# Side-chain replacements in a minibinder against a Nannocystis protein

The target was a putative polyhydroxyalkanoic acid system protein from Nannocystis.

Target sequence: MAQIDIRRANPLGKAAARERTEALARRLEAKFDIRWQWRGDDLAFNAPQGPARGTTGTISVDDAHVRVQVTLPLLLRAFRGRVEDRVNDELNKLLA

Starting minibinder: SNDDEDDEEEEKMEEVLMRIFLRIHNANSAEAVIKALKKAVKVAKKVKGDDELREKLEKLVEYLDILIKKYGSDEIKEKAEEIKKILSQ

This is the structural model for those sequences.
Amino acid sequence: MAQIDIRRANPLGKAAARERTEALARRLEAKFDIRWQWRGDDLAFNAPQGPARGTTGTISVDDAHVRVQVTLPLLLRAFRGRVEDRVNDELNKLLA
Amino acid sequence: SNDDEDDEEEEKMEEVLMRIFLRIHNANSAEAVIKALKKAVKVAKKVKGDDELREKLEKLVEYLDILIKKYGSDEIKEKAEEIKKILSQ
């Protein structure tokens, strides 16, 4: 079960939101070595190494919503709230 | 630099604790865990009255049961007990 599951209305439409989601994924890959892959309209991601290794998740995009789900390694769940705040901040930027 | 510095100091303590957790999460040896736990003991002494940070440290102590079994380390156990004692004060 994902520790973080946030759904936001998508005012941009699927195509624009999809482009911005991929841009975010590429920035995270460059900075934090996050791996990612589209599976239809779901962007699957994971941290195979680095400080947050073992974290996984999806960003699901359609015309109506963007949904972020994150699964955290056991010890890092203690900071779930901080991660959730960060996800909310990134969604705010993505959908602006 | 009054209220802003106080808020920044609180965020720095949470960030210090988060970095400690990340080091323990990524540790490949009992020695690495112990080194991070020495810093966790210092944080535990400084976070009087901060219930959120104290709760995180309690979760760390619970997690340390796993690492005590994994490494068979008396020193990890001693640090866990030390943190527990500080949190009960």

All structures here were computed, and every binding outcome is a prediction from those models rather than a measurement.

## Along the target's helical surface

The first candidate changed the binder's lysine 56 to phenylalanine. This helix 3 lysine had hydrogen-bonded to the backbone of target Ala78 and rested against target Phe79. With the replacement applied, predicted binding was greatly reduced. No reliable bound arrangement emerged, perhaps because a rigid ring cannot supply the lysine's hydrogen bond. The starting design remained the parent sequence, the one on which the next candidate was built.

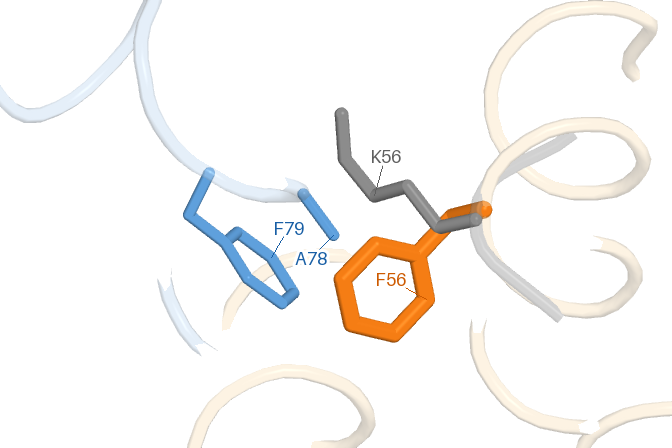
Lysine 56 to phenylalanine, overlaid on the parent's pose, with the old side chain gray, the new one orange and target Ala78 and Phe79 blue. In every panel, a dashed line is a polar contact in that particular model; only those that persist from model to model count as bonds in the text.

Next came glutamate 15 to glutamine, in binder helix 1, where the glutamate had formed a salt bridge with target Arg82. This binder was predicted to perform like its parent and was not kept. The neutral amide only grazed Arg82, suggesting that the charge pair contributed little.

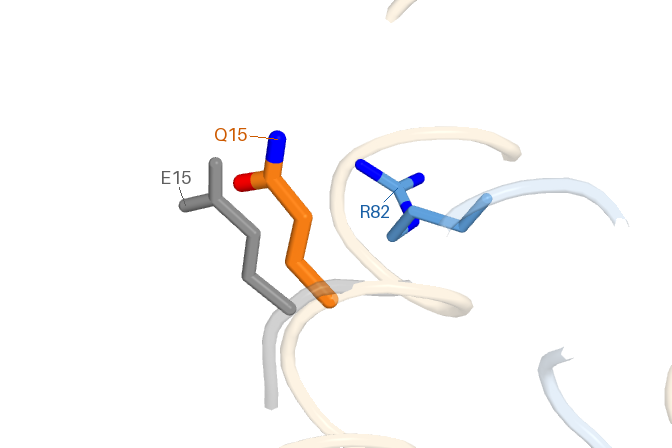
Glutamate 15 to glutamine, beside target Arg82.

Tyrosine 63 to proline replaced a helix 3 ring that lay against target Leu74 and Leu75. The modeling pointed to a large loss in affinity. The complex could not be placed with confidence. Proline removes the broad ring and lacks the backbone NH that a helix needs, so both contact and fold may have suffered.

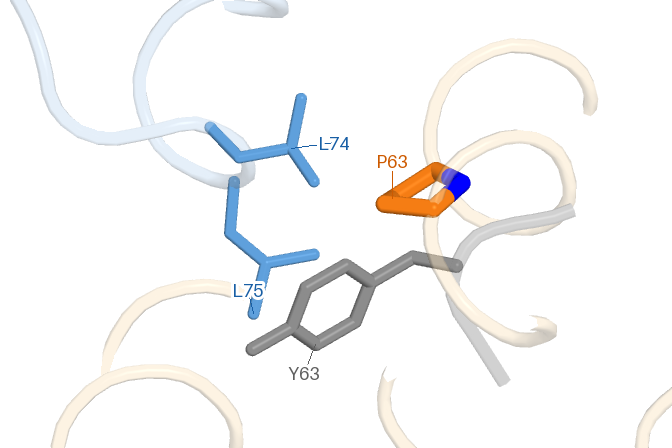
Tyrosine 63 to proline, with target Leu74 and Leu75.

Isoleucine 24 to tyrosine altered a helix 1 contact with target Leu75. The predictions suggested a much less potent binder. Again there was no dependable docking, possibly because the longer, partly polar side chain did not fit the isoleucine's space.

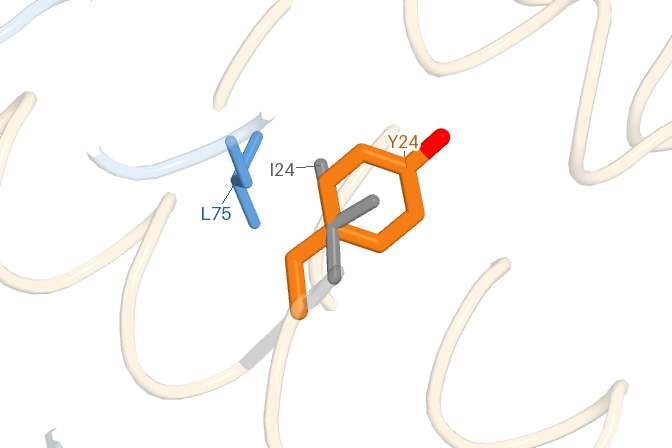
Isoleucine 24 to tyrosine, near target Leu75.

## Between the target's loops and its leucines

Histidine 25 to glutamine was tried at the end of binder helix 1. The histidine had touched target Pro73 and Leu76, and had exchanged hydrogen bonds with target Arg53 through both backbones. With glutamine in place, computed binding fell sharply. The new residue met Pro73 and Leu75 and bonded to the Leu75 backbone, but the Arg53 links vanished, as did the bond from binder Asn26 to target Pro51. Glutamine's reach apparently did not suit the Arg53 loop.

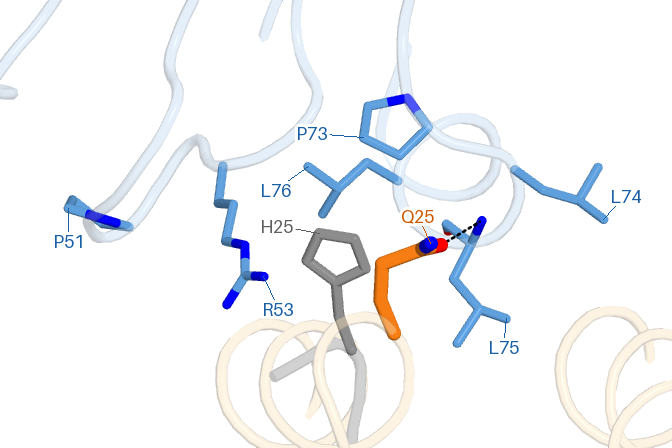
Histidine 25 to glutamine, among target Pro51, Arg53, Pro73, Leu75 and Leu76.

Lysine 59 to histidine changed a helix 3 residue that had simply leaned on target Ala78. The resulting binder outperformed its parent in the predictions. His59 kept that contact, added one with target Leu75, and hydrogen-bonded to the backbone of target Leu74 and Leu75. The ring probably held a polar group in the right place while covering nonpolar surface. This candidate became the parent sequence.

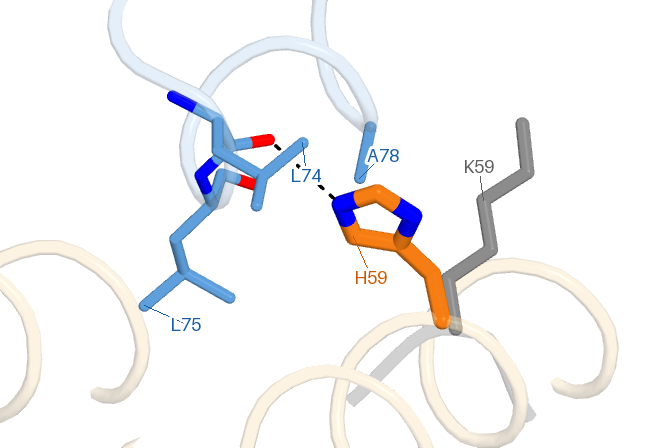
Lysine 59 to histidine, facing target Leu74, Leu75 and Ala78.

Histidine 59 to valine then replaced the ring that linked the binder to target Leu74, Leu75 and Ala78. The likely result, according to the model, was a steep drop in affinity. Valine reached only Ala78, and a contact gained between binder Glu14 and target Phe79 did not compensate. A short hydrocarbon side chain cannot form the histidine's hydrogen bonds, which may explain the drop.

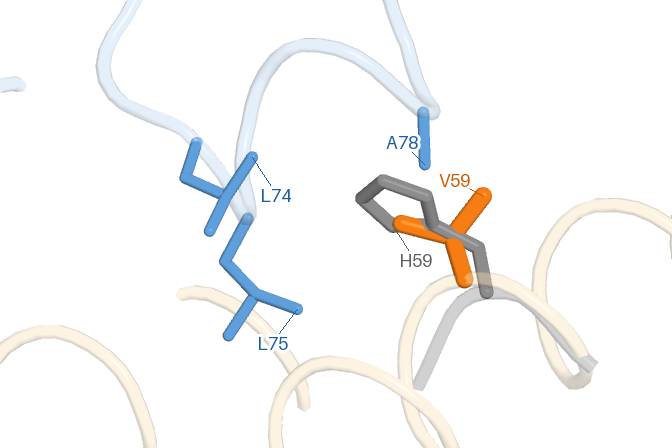
Histidine 59 to valine, with target Leu74, Leu75 and Ala78.

Tyrosine 63 to phenylalanine removed the hydroxyl from the binder ring covering target Leu74 and Leu75. Its expected potency was about equal to the parent's. Both contacts survived, and binder His59 also settled against Leu74. The ring seemed to matter more than the hydroxyl, and the parent kept its tyrosine.

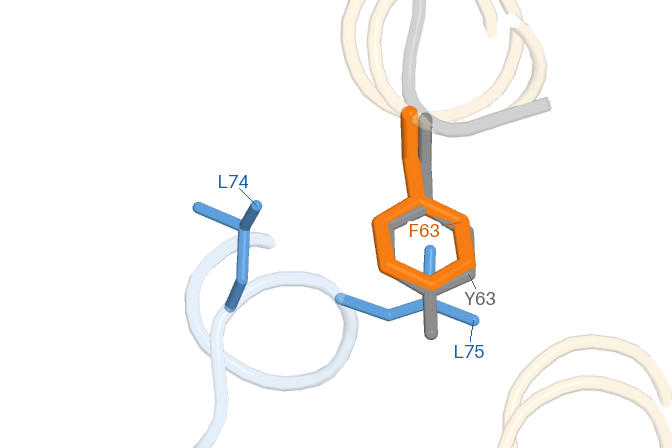
Tyrosine 63 to phenylalanine, against target Leu74 and Leu75.

## Around target Phe79

Leucine 17 to tryptophan enlarged a helix 1 residue that sat against target Phe79. With this replacement, modeled binding was far weaker. Tryptophan still touched Phe79, but binder Leu22 lost target Pro51 and binder Lys56 no longer lay against target Ala78. The extra bulk may have shifted the surrounding interface.

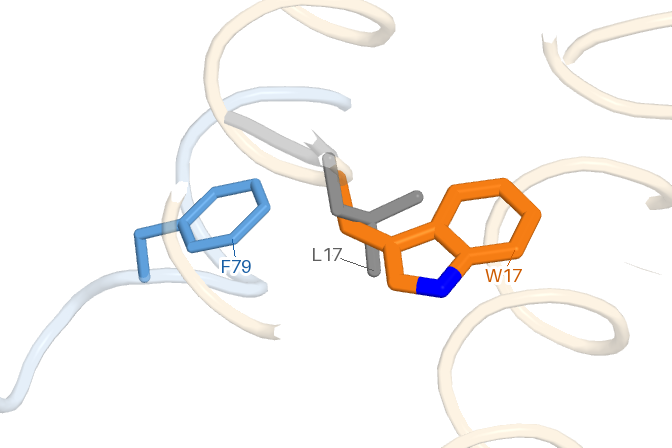
Leucine 17 to tryptophan, beside target Phe79.

Leucine 17 to isoleucine kept the size of that Phe79 contact residue but moved its branch point. This binder was predicted to underperform the parent by a wide margin. Ile17 still met Phe79, yet binder Lys56 lost its nonpolar contact with target Ala78, and binder His59 lost its bond to target Leu74 and its fit against Leu75. Shape, as well as size, appeared to matter here.

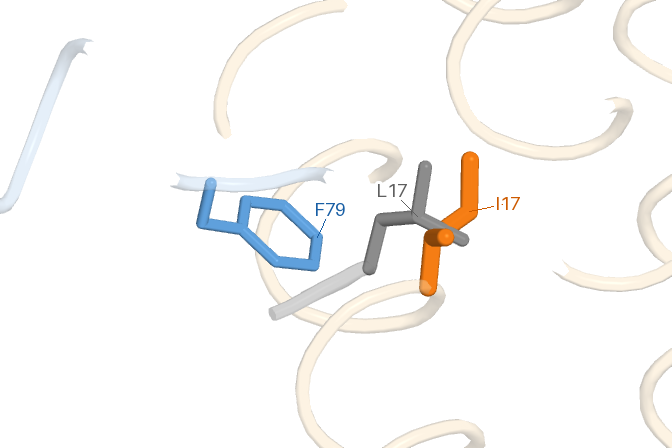
Leucine 17 to isoleucine, beside target Phe79.

Lysine 56 to methionine replaced the binder side chain that lay along target Ala78 and Phe79 and bonded to the Ala78 backbone. The computed verdict was a large loss in affinity. Methionine retained only a nonpolar contact with Ala78, while binder Leu17 left Phe79 and binder Leu22 left target Pro51 and Leu76. Like phenylalanine, methionine has no amino group, suggesting that lysine's polar tip helped anchor the interface.

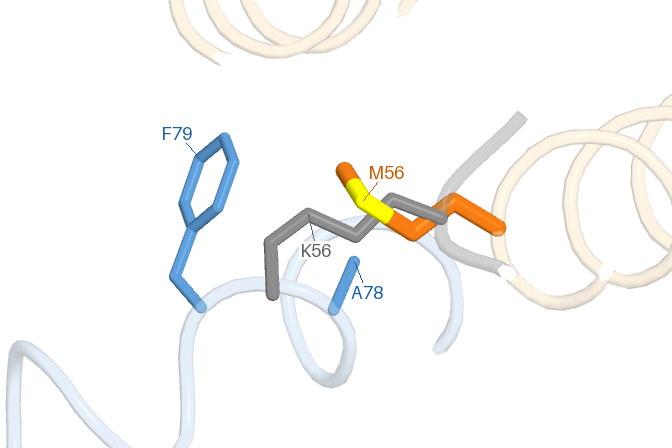
Lysine 56 to methionine, with target Ala78 and Phe79.

Leucine 17 to histidine put a polar ring where the binder's leucine had met target Phe79. The model indicated much lower potency. It gave no trustworthy pose, so the contacts could not explain the result. Together with tryptophan and isoleucine, however, histidine suggested a site closely fitted to leucine.

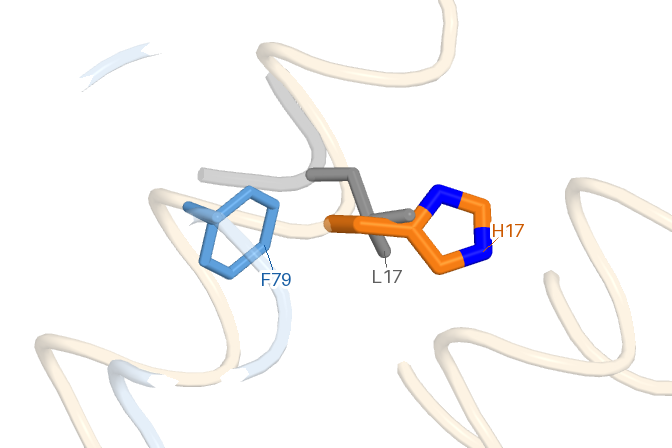
Leucine 17 to histidine, near target Phe79.

## The Pro51 loop and the Leu75 patch

Histidine 25 to tyrosine replaced the binder residue that bonded to target Arg53 and touched target Pro73 and Leu76. With the larger ring, predicted binding was severely reduced. Tyrosine lay against Arg53, Pro73 and Leu75 without the earlier hydrogen bonds. Binder Leu60 gained target Leu75, but binder Glu15, Leu17 and Asn26 lost their interactions with target Arg82, Phe79 and the Pro51 backbone, respectively. As with glutamine, a longer reach seemed incompatible with bonding to the loop.

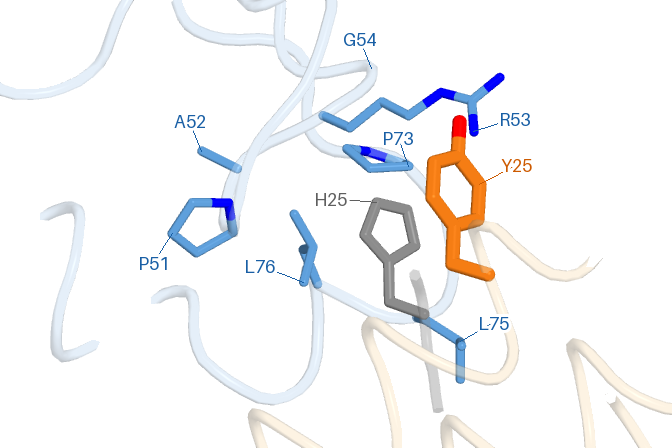
Histidine 25 to tyrosine, among target Pro51, Arg53, Pro73, Leu75 and Leu76.

Histidine 59 to glutamine offered a flexible amide in place of the binder ring that bonded to target Leu74 and Leu75 and touched Ala78. This candidate fell short of the parent in predicted binding. Only the Ala78 contact remained. Glutamine can donate hydrogen bonds, as can the original lysine, so histidine's advantage probably lay in its geometry.

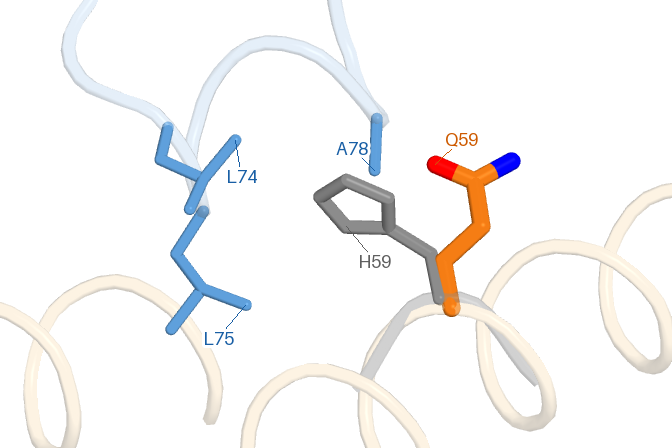
Histidine 59 to glutamine, facing target Leu74, Leu75 and Ala78.

Asparagine 26 to aspartate added a negative charge at the end of binder helix 1. The asparagine had touched target Pro51 and hydrogen-bonded to its backbone and to target Arg53. The prediction was probably no real difference in affinity. Aspartate rested against target Gly50 and Pro51 without either bond, implying that those bonds were dispensable. The parent was unchanged.

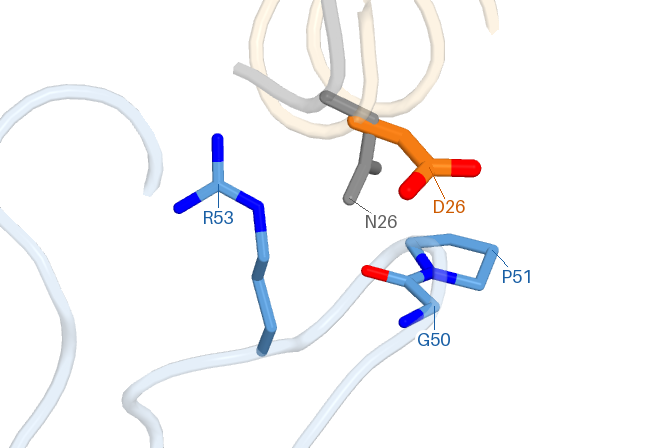
Asparagine 26 to aspartate, with target Gly50, Pro51 and Arg53.

Histidine 59 to isoleucine placed a branched hydrocarbon at the binder's link to target Leu74, Leu75 and Ala78. The computed result was a less potent binder. Isoleucine touched only Ala78, while binder Leu60 gained target Leu75 and binder Leu22 lost target Leu76. The penalty was smaller than valine's, but nonpolar bulk apparently could not replace the backbone hydrogen bonds.

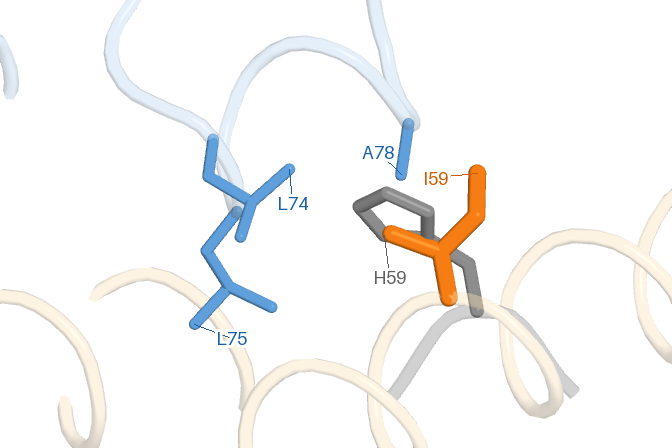
Histidine 59 to isoleucine, with target Leu74, Leu75 and Ala78.

Asparagine 26 to glutamate lengthened and charged the binder residue that bonded to target Pro51 and Arg53. With this replacement, binding was predicted to be maintained. Like aspartate, glutamate lay against target Gly50 and Pro51 and formed no salt bridge with Arg53. The position seemed tolerant, and the parent retained asparagine.

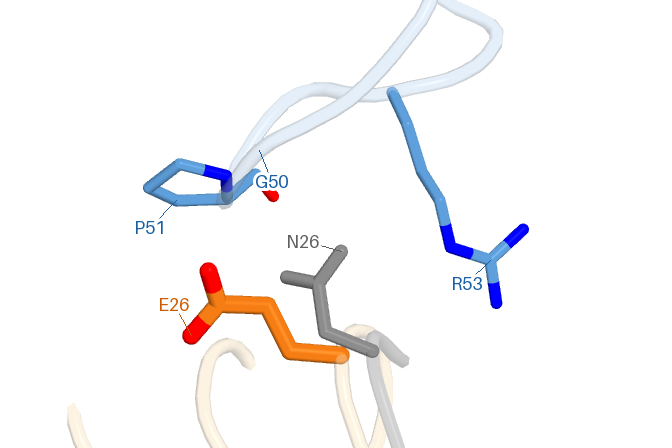
Asparagine 26 to glutamate, with target Gly50, Pro51 and Arg53.

Tyrosine 63 to lysine exchanged the binder ring over target Leu74 and Leu75 for a charged chain. This binder ranked far below its parent in modeled binding. Lysine scarcely reached Leu75, and the backbone of binder His25 lost its bond to target Arg53. Given the proline and phenylalanine results, the leucines appeared to need broad nonpolar cover.

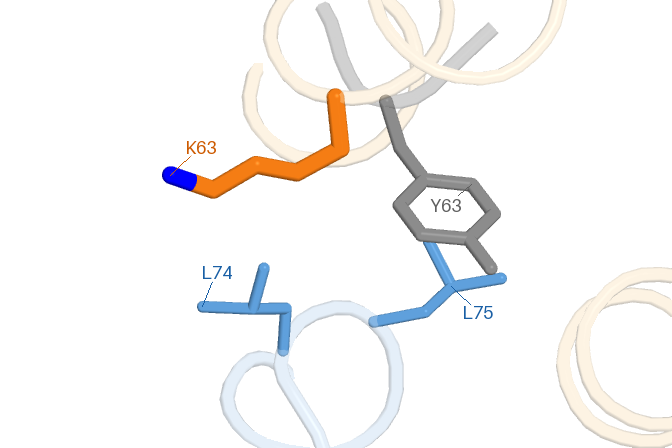
Tyrosine 63 to lysine, near target Leu74 and Leu75.

Histidine 25 to asparagine shortened the binder residue that bonded to target Arg53 and touched target Pro73 and Leu76. The models pointed to a gain in affinity. Asn25 gave up Pro73 but kept Leu76 and the Arg53 bonds, and it also bonded to the backbone of target Pro51. Binder Asn26 lost its own bond to Pro51 and moved against target Gly50, while the backbone of binder Ala27 and the neighboring Asn28 formed new bonds to Arg53. The compact amide probably let the binder approach the loop more closely than histidine, glutamine or tyrosine had. This replacement was kept.

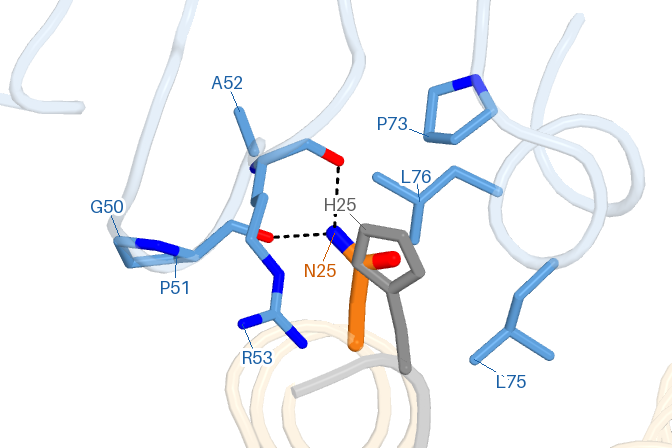
Histidine 25 to asparagine, among target Gly50, Pro51, Arg53, Pro73 and Leu76.

## The interface as a whole

The best design combined lysine 59 to histidine with histidine 25 to asparagine. It was predicted to bind far better than the starting design, with a confidently modeled interface.

Final sequence: SNDDEDDEEEEKMEEVLMRIFLRINNANSAEAVIKALKKAVKVAKKVKGDDELREKLEHLVEYLDILIKKYGSDEIKEKAEEIKKILSQ

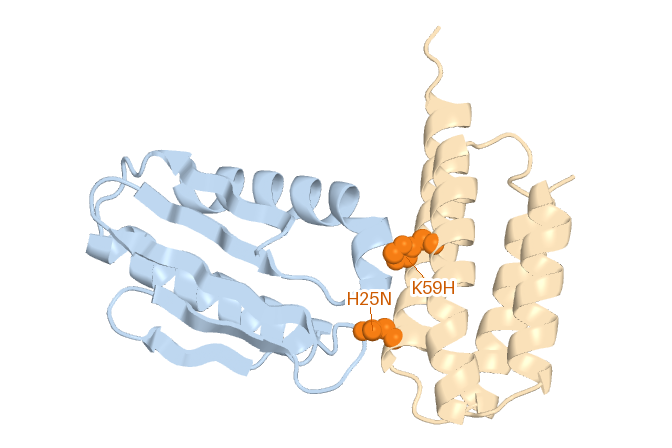
The final complex, with the target pale blue, the binder pale orange and the side chains that differ from the start as orange spheres.

The predictions favored closely fitted nonpolar contacts with the target's Leu74, Leu75, Leu76, Ala78 and Phe79. On the binder, that meant leucine at 17, an aromatic ring at 63, and isoleucine rather than tyrosine at 24. Binder Met18, Phe21 and Leu22 also covered this surface, though they were never varied.

They also favored polar side chains that reached the target's backbone: lysine at binder position 56 for Ala78, histidine at 59 for Leu74 and Leu75, and a short asparagine at 25 for Pro51 and Arg53. Both predicted gains added bonds of this kind, whereas removing the charge at binder position 15 or adding one at 26 made little difference.

The replacements to avoid, by these predictions, were nonpolar residues at binder positions 56 and 59, flexible polar chains at 59, longer side chains at 25, proline or lysine at 63, and even modest changes of shape at 17.